# Editing a helical minibinder against a DUF6922 domain

The binder covers a mostly helical surface of a bacterial DUF6922 domain-containing protein. Aromatic and aliphatic side chains form a hydrophobic patch there, bordered by lysines and a short loop.

Target sequence: MKPPIPQYIRPFLWSYNVSELDLERDKKRIITNILNYGTKEATDWLFLQFTKKEIRECIEKPLPGEWNKKSLNFWSLILNAKPGNLRRTTS

Starting binder, 81 residues: SLEMQRKQEALLAKIKAAEAAATKPEVKEDLRLLRLILEEFMKLDEEQEARGMTPEQAQISSNLYQIVQDLYEESVVKANQ

Structure prediction before any mutation:
């Protein structure tokens, strides 16, 4: 059963129709947005929805142009992940 | 900002002190990681400030700082259990 997306998550998903979001289909985009812009509460929710391995995979294969440098660096250290292709980041 | 820099420095000092005092290996390792994370974070903030930090960048820094603060507090609770 897919839990509803909490109200406090919605500001970090500004480019999506939240009622049509699917946690599995849109996994990589949701993880990326929340890690880049989310508060502690949003990241806590994220870690309840996805495994540490799934989140690490998004960091190791970062979506081009979707990451600020500080957030990517921060979460790479937290999760002991090594970003594999950092040709472009936002900062 | 000067206020954020002072907050970061104070938190770093607390983490260092807690790391040195920790007797549980799990807690000591958690605090060591937090120290390294905050040290790198402060370096990046300093570089960003030198070039002029935007309001968006400042909000990201504030969010990440709060996460480090919360993780530090969780480690202190664990140390006292």
């Amino acid at each position: 059963m897919k839990p509803p997306i909490p109200q406090y998550i919605r500001p970090f998903l500004w480019s999506y129709n939240v009622s049509e979001l699917d946690l599995e289909r849109d996994k990589k985009r949701i993880i990326t947005n929340i890690l880049n812009y989310g508060t502690k509460e949003a990241t806590d929710w994220l870690f309840l929805q996805f495994t540490k391995k799934e989140i690490r995979e998004c960091i190791e294969k970062p979506l081009p142009g979707e990451w600020n440098k500080k957030s990517l660096n921060f979460w790479s250290l937290i999760l002991n992940a090594k970003p594999g292709n950092l040709r472009r980041t936002t900062s | 900002s000067l206020e954020m820099q002072r907050k970061q420095e104070a938190l770093l000092a607390k983490i260092k002190a807690a790391e040195a005092a920790a007797t549980k290996p799990e807690v000591k390792e958690d605090l060591r990681l937090l120290r390294l994370i905050l040290e790198e974070f402060m370096k990046l903030d300093e570089e960003q400030e030198a070039r002029g930090m935007t309001p968006e960048q400042a909000q990201i820094s504030s969010n990440l700082y709060q996460i480090v603060q919360d993780l530090y507090e969780e480690s202190v609770v664990k140390a006292n259990q």

The binder's second and third helices meet the patch at target F74, W75, L77 and I78, with target K40 and K70 on its flanks. All structures and binding outcomes here are computer predictions, not measurements. Each variant is built on and compared with the template, the best design so far. Edits always refer to the binder.

## I67V

I67, on helix 3, rests against target K40, F74 and W75. With valine in its place, computed binding goes down sharply. The model cannot place this variant reliably, but the missing methyl group probably helps fill the space beside the aromatic rings.

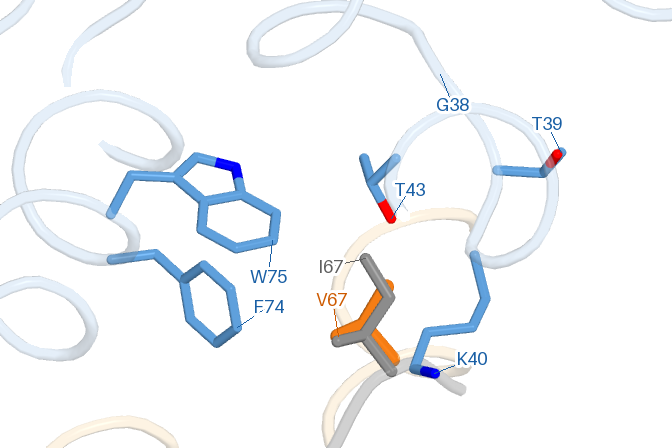
I67V near target K40, F74 and W75, with the old side chain gray, the new one orange and target residues blue. In every panel, a dashed line is a polar contact in that particular model; a bond that most other predictions lack is treated as absent in the text.

## E40T, F41Y and S61E

On helix 2, E40 hydrogen bonds to target N73 and F41 lies against target K70, which also hydrogen bonds with S61 on helix 3. The predicted effect is strongly negative. No dependable complex emerges, so contacts cannot say which edit is responsible.

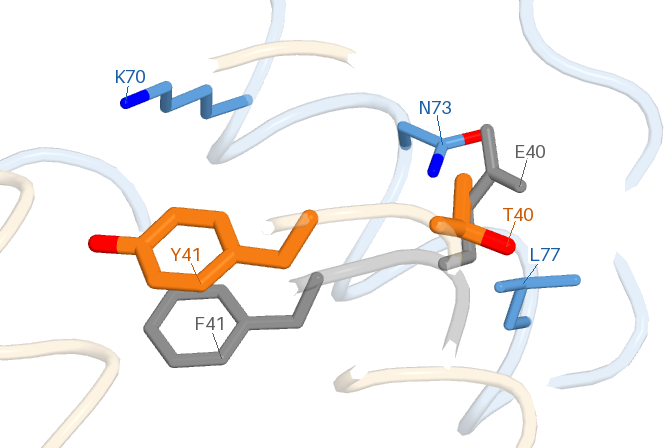
F41Y and E40T with target K70, N73 and L77.

## Q57D and E74K

Both positions lie on helix 3, where Q57 touches target S91 and E74 forms a salt bridge with target K40. Predicted affinity increases greatly, and this variant becomes the template. D57 makes a backbone hydrogen bond to target K70, while K74 has no lasting partner. An acid near that lysine may help, but neither edit is isolated, and the contacts do not explain why the salt bridge can be spared.

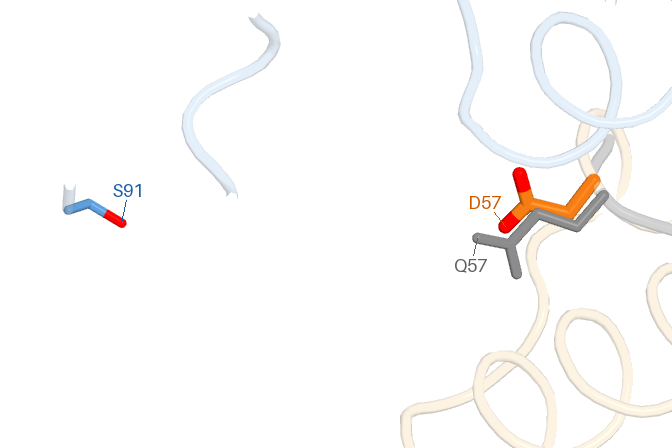
Q57D beside target S91.

## I60H

In helix 3, I60 sits against target Y37 and N68. The modelled interaction gets much weaker. Histidine only grazes target N36 and N68, and the bond from D57 to target K70 disappears. A flat, polar ring seems a poor substitute for the branched aliphatic side chain.

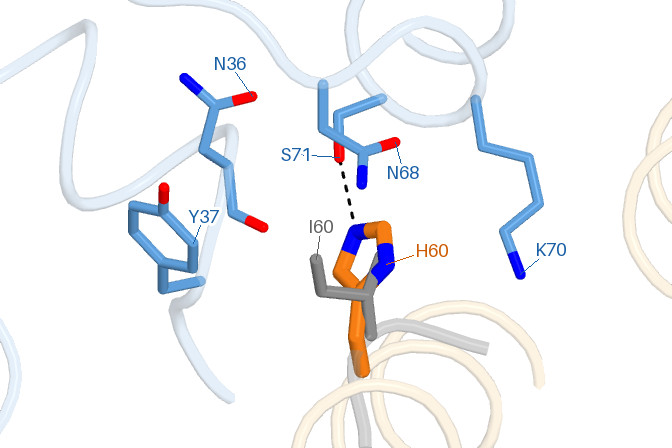
I60H among target N36, Y37 and N68.

## L44Y

L44, on helix 2, lies across target K69, K70 and N73. Computed binding is essentially unchanged, so the template keeps leucine. Tyrosine covers the same residues, suggesting room for a larger group. Elsewhere, D57 gains a hydrogen bond to target N68, and I60 replaces L64 against target K70.

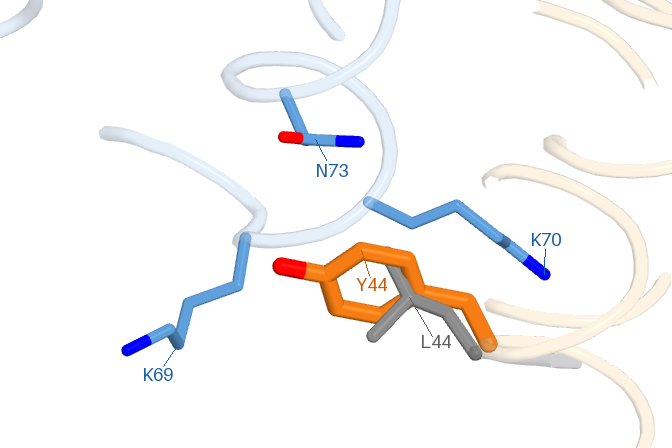
L44Y with target K69, K70 and N73.

## D45G and I67V

D45 on helix 2 forms a salt bridge with target K70, and I67 contacts target K40, F74 and W75. Predicted affinity decreases. Valine keeps those neighbours, but glycine gives up the salt bridge, and D57 and L64 also lose hold of target K70. Since I67V is unfavorable alone in the starting design, the lost charge pair may be only part of the cause.

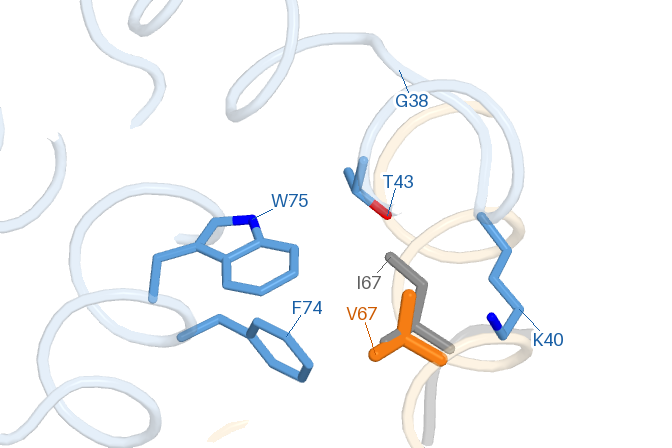
I67V with target K40, T43, F74 and W75.

## L44Q and K74D

L44 meets target K69, K70 and N73, whereas K74 has no regular contact. Together the edits have a negative predicted effect. Glutamine merely brushes target K70 and N73, and D74 remains unpaired, though D57 gains a hydrogen bond to target N68. Thinner packing or the charge reversal could account for the decline.

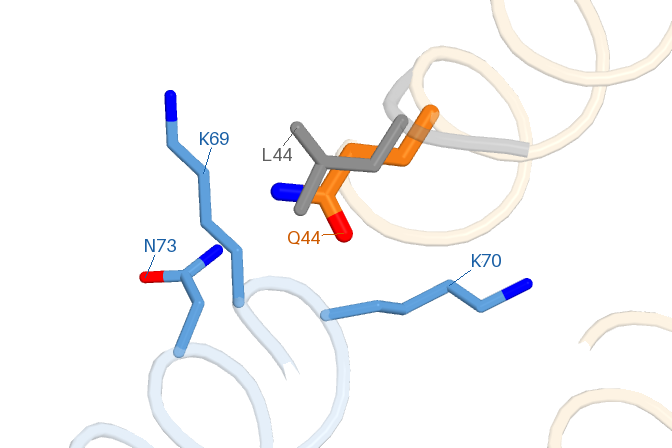
L44Q beside target K69, K70 and N73.

## D45G, I60F and D70E

D45 pairs with target K70, I60 touches target Y37 and N68, and D70 on helix 3 leans on target K40. Computed binding goes down steeply, leaving no trustworthy bound structure. Removing the acid at 45 and crowding position 60 with a ring are both plausible causes.

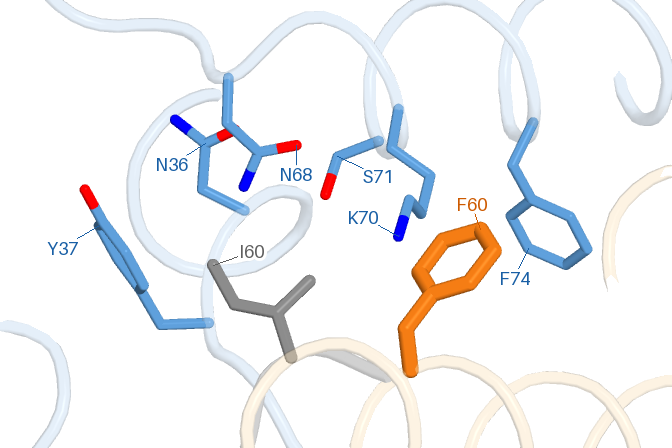
I60F among target Y37, N68, K70 and S71.

## L33F and N63L

L33 on helix 2 just reaches target L77. N63 on helix 3 hydrogen bonds to the backbone of target Y37 and nestles against the target loop at G38 and T39. The modelled interaction gets weaker. F33 stays peripheral, while L63 loses the hydrogen bond and meets target T39 and K40. The binder shifts, bringing F41 onto target N73, F74 and L77 and taking I60 off target Y37. The asparagine amide may help hold the binder in register.

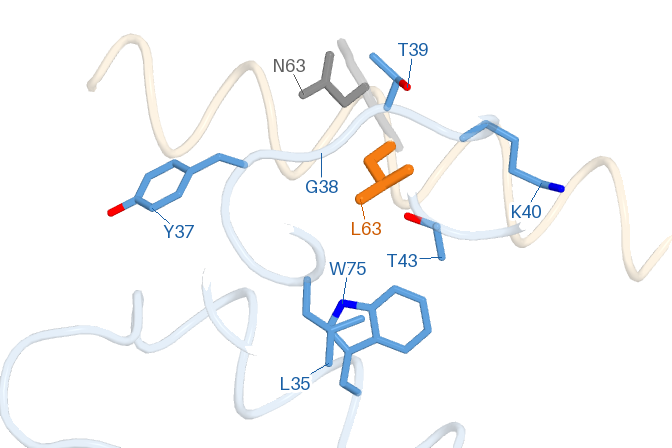
N63L with target Y37, G38, T39 and K40.

## I37F and N63S

I37 on helix 2 covers target F74, L77 and I78, and N63 holds the backbone of target Y37. A large decrease in predicted affinity follows. F37 no longer reaches target I78, and serine only skims target Y37, G38 and T39. The ring may be too bulky and the serine too short, although their effects cannot be separated.

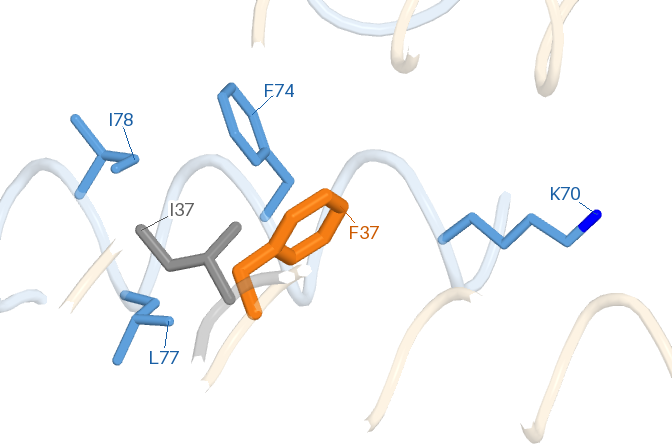
I37F with target F74, L77 and I78.

## Q48Y and N63T

Q48 on helix 2 hydrogen bonds to target K70, as N63 does to the backbone of target Y37. The predicted effect is heavily negative. Tyrosine lies against target K70 and threonine against target T39, but neither keeps its hydrogen bond. Simple contact apparently does not replace well-placed amides.

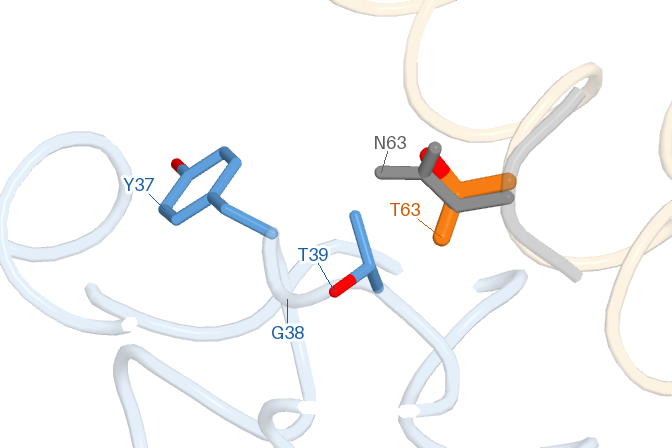
N63T beside target Y37, G38 and T39.

## I37M and E40L

I37 contacts target F74, L77 and I78, and in this template E40 also rests on target L77. The modelled interaction becomes far weaker. With no reliable placement of the binder, the structural cause remains open.

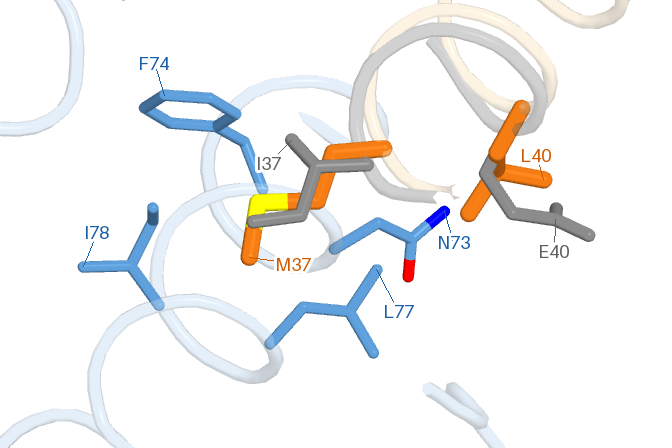
I37M and E40L with target N73, F74, L77 and I78.

## E40L

Here only E40, the neighbour of target L77, changes. Computed binding goes down by a wide margin. Leucine hardly reaches target L77, and although F41 gains target F74, contacts with target G38, K70 and N73 are lost elsewhere. Glutamate's length or polarity seems to suit this edge of the patch. This edit could explain the preceding result without any harm from I37M.

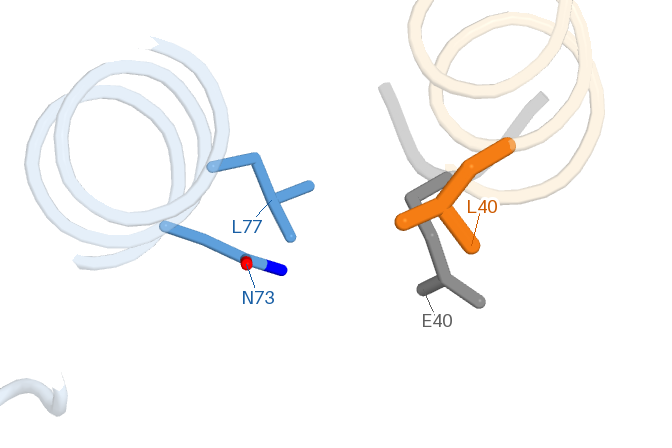
E40L near target N73 and L77.

## F41Y and Q48K

F41 and Q48 both engage target K70, by packing and by a hydrogen bond respectively. Predicted affinity decreases sharply. Y41 keeps that contact and adds target F74, while K48 finds no stable partner. Lysine cannot accept the hydrogen bond and probably repels target K70, though the new hydroxyl at 41 may also carry a cost.

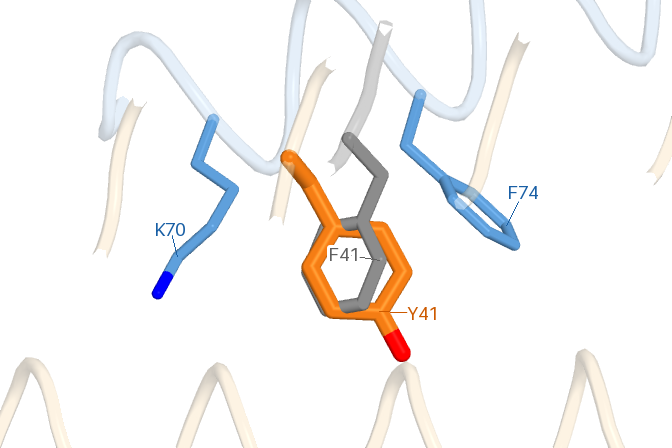
F41Y with target K70 and F74.

## E56D, N63H and K74M

Along helix 3, E56 lies against target Y37, N63 bonds to that residue's backbone, and K74 is unpaired. These edits have a large negative predicted effect, and the bound arrangement becomes uncertain. Disruption around target Y37 would fit the other variants at 63, but no edit can be singled out.

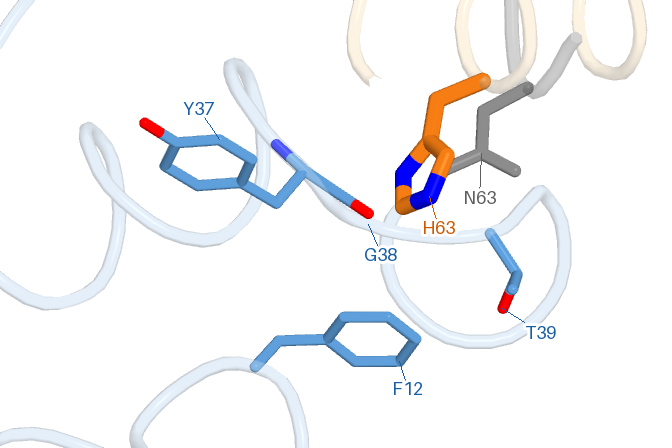
N63H with target F12, Y37, G38 and T39.

## L44E, Q48E and D57Q

L44 spans target K69, K70 and N73, Q48 hydrogen bonds to target K70, and D57 makes a backbone hydrogen bond to the same lysine. The modelled interaction holds about level, and the template stays. E44 touches target K70 and hydrogen bonds to target N73. E48 forms a salt bridge with target K70, which Q57 scarcely meets. Gains may offset losses, or each edit may matter little.

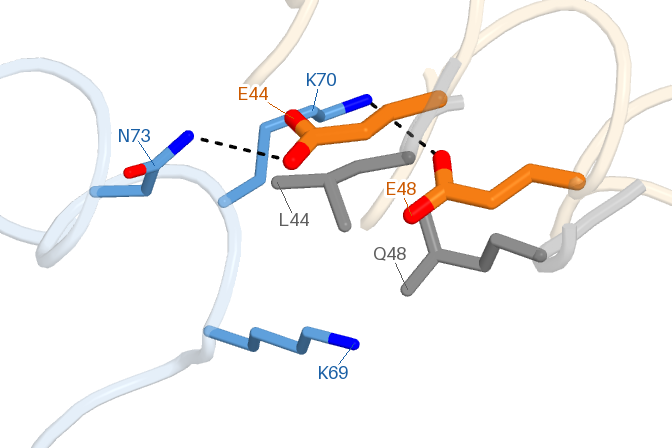
L44E and Q48E with target K69, K70 and N73.

## I37A

I37 sits on the hydrophobic cluster of target F74, L77 and I78. With alanine there, computed binding goes up, and the edit joins the template. A37 keeps the same partners. On helix 3, K74 now forms a salt bridge with target D44, while D70 comes close to that like charge. The smaller side chain may let the helices settle more comfortably on the target.

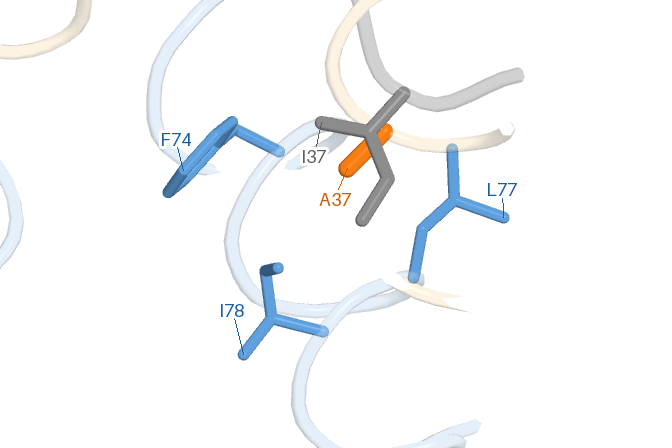
I37A with target F74, L77 and I78.

## F41E, E56K and I60Y

F41 presses on target K70, E56 on target Y37, and I60 on target Y37 and N68. The modelled interaction gets much weaker. E41 makes only glancing contact with target K70, K56 disengages, and Y60 retains only target N68. Lost packing on target Y37 and K70 is the likely cause, and the new acid forms no salt bridge to compensate.

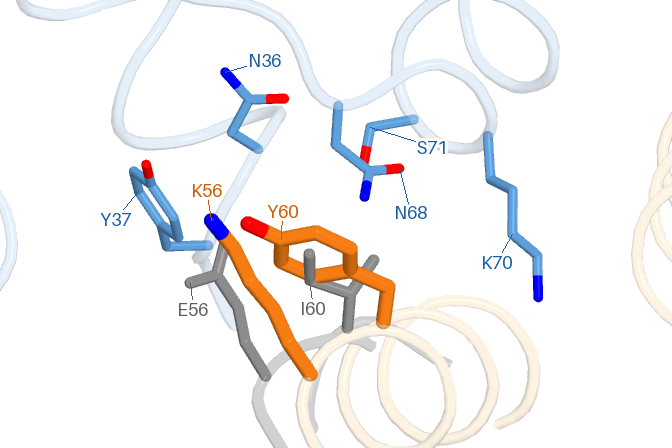
I60Y and E56K near target N36, Y37 and N68.

## D57Q, Q66D and D70G

On helix 3, D57 makes its backbone hydrogen bond to target K70, Q66 brushes target K40, and D70 rests on target K40 close to target D44. Predicted affinity increases, and all three edits are carried forward. Q57 lightly touches target K70 and S91, D66 and G70 only graze target K40, and I67 gains target T43. Relief of repulsion from target D44 is a plausible contributor, although no variant isolates it.

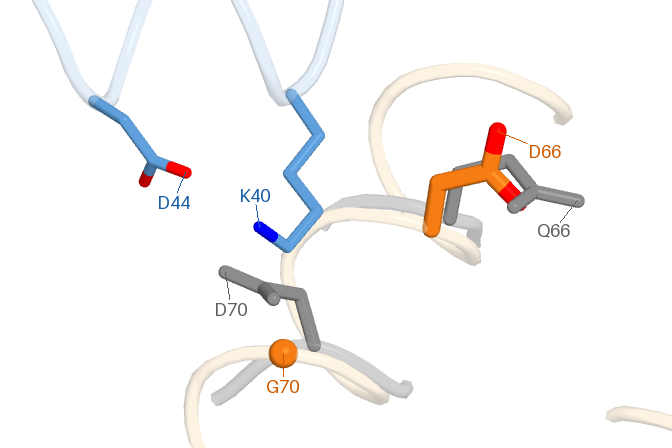
D70G and Q66D with target K40 and D44.

## The resulting design

The best design of the series carries I37A, Q66D, D70G and E74K, with position 57 back at glutamine. Its predicted affinity is far above that of the start, and its interface is modelled with confidence.

Final binder: SLEMQRKQEALLAKIKAAEAAATKPEVKEDLRLLRLALEEFMKLDEEQEARGMTPEQAQISSNLYDIVQGLYEKSVVKANQ

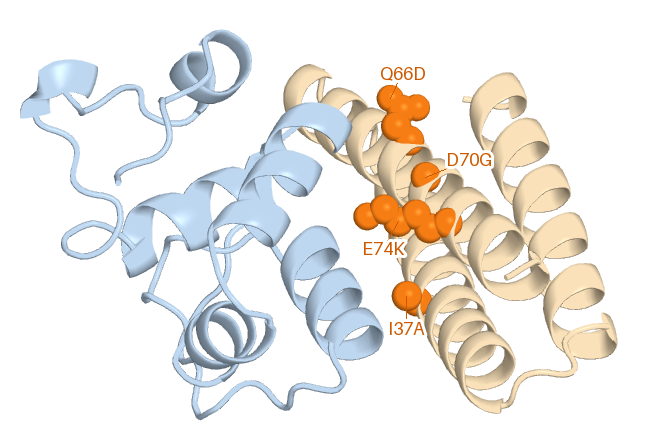
The final complex, with the target pale blue, the binder pale orange and side chains that differ from the start as orange spheres.

## What the target wants from a binder

On the hydrophobic patch around target F74, the predictions favor nonpolar side chains of carefully matched size, supplied by binder A37, L64, I67 and V68. Alanine outperforms isoleucine at 37, yet trimming isoleucine to valine at 67 is costly.

Around target K70, they favor packing from binder F41 and L64 together with oxygen-bearing partners at D45, Q48 and S61. Binder position 44 is more permissive, accepting tyrosine, or glutamate alongside Q48E and D57Q. Near target Y37 and its loop, the preferred binder residues are E56, a branched aliphatic I60, and N63, whose amide reaches the target backbone. Every replacement of N63 fares worse, though always in company with other edits.

Near target D44, the favored designs have no acid at binder 70 or 74, a pattern drawn from combined edits. The predictions argue most directly against leucine at binder 40, histidine at 60 and valine at 67. With less certainty, they also discourage other rings at 60, glycine at 45 and a positive charge at 48.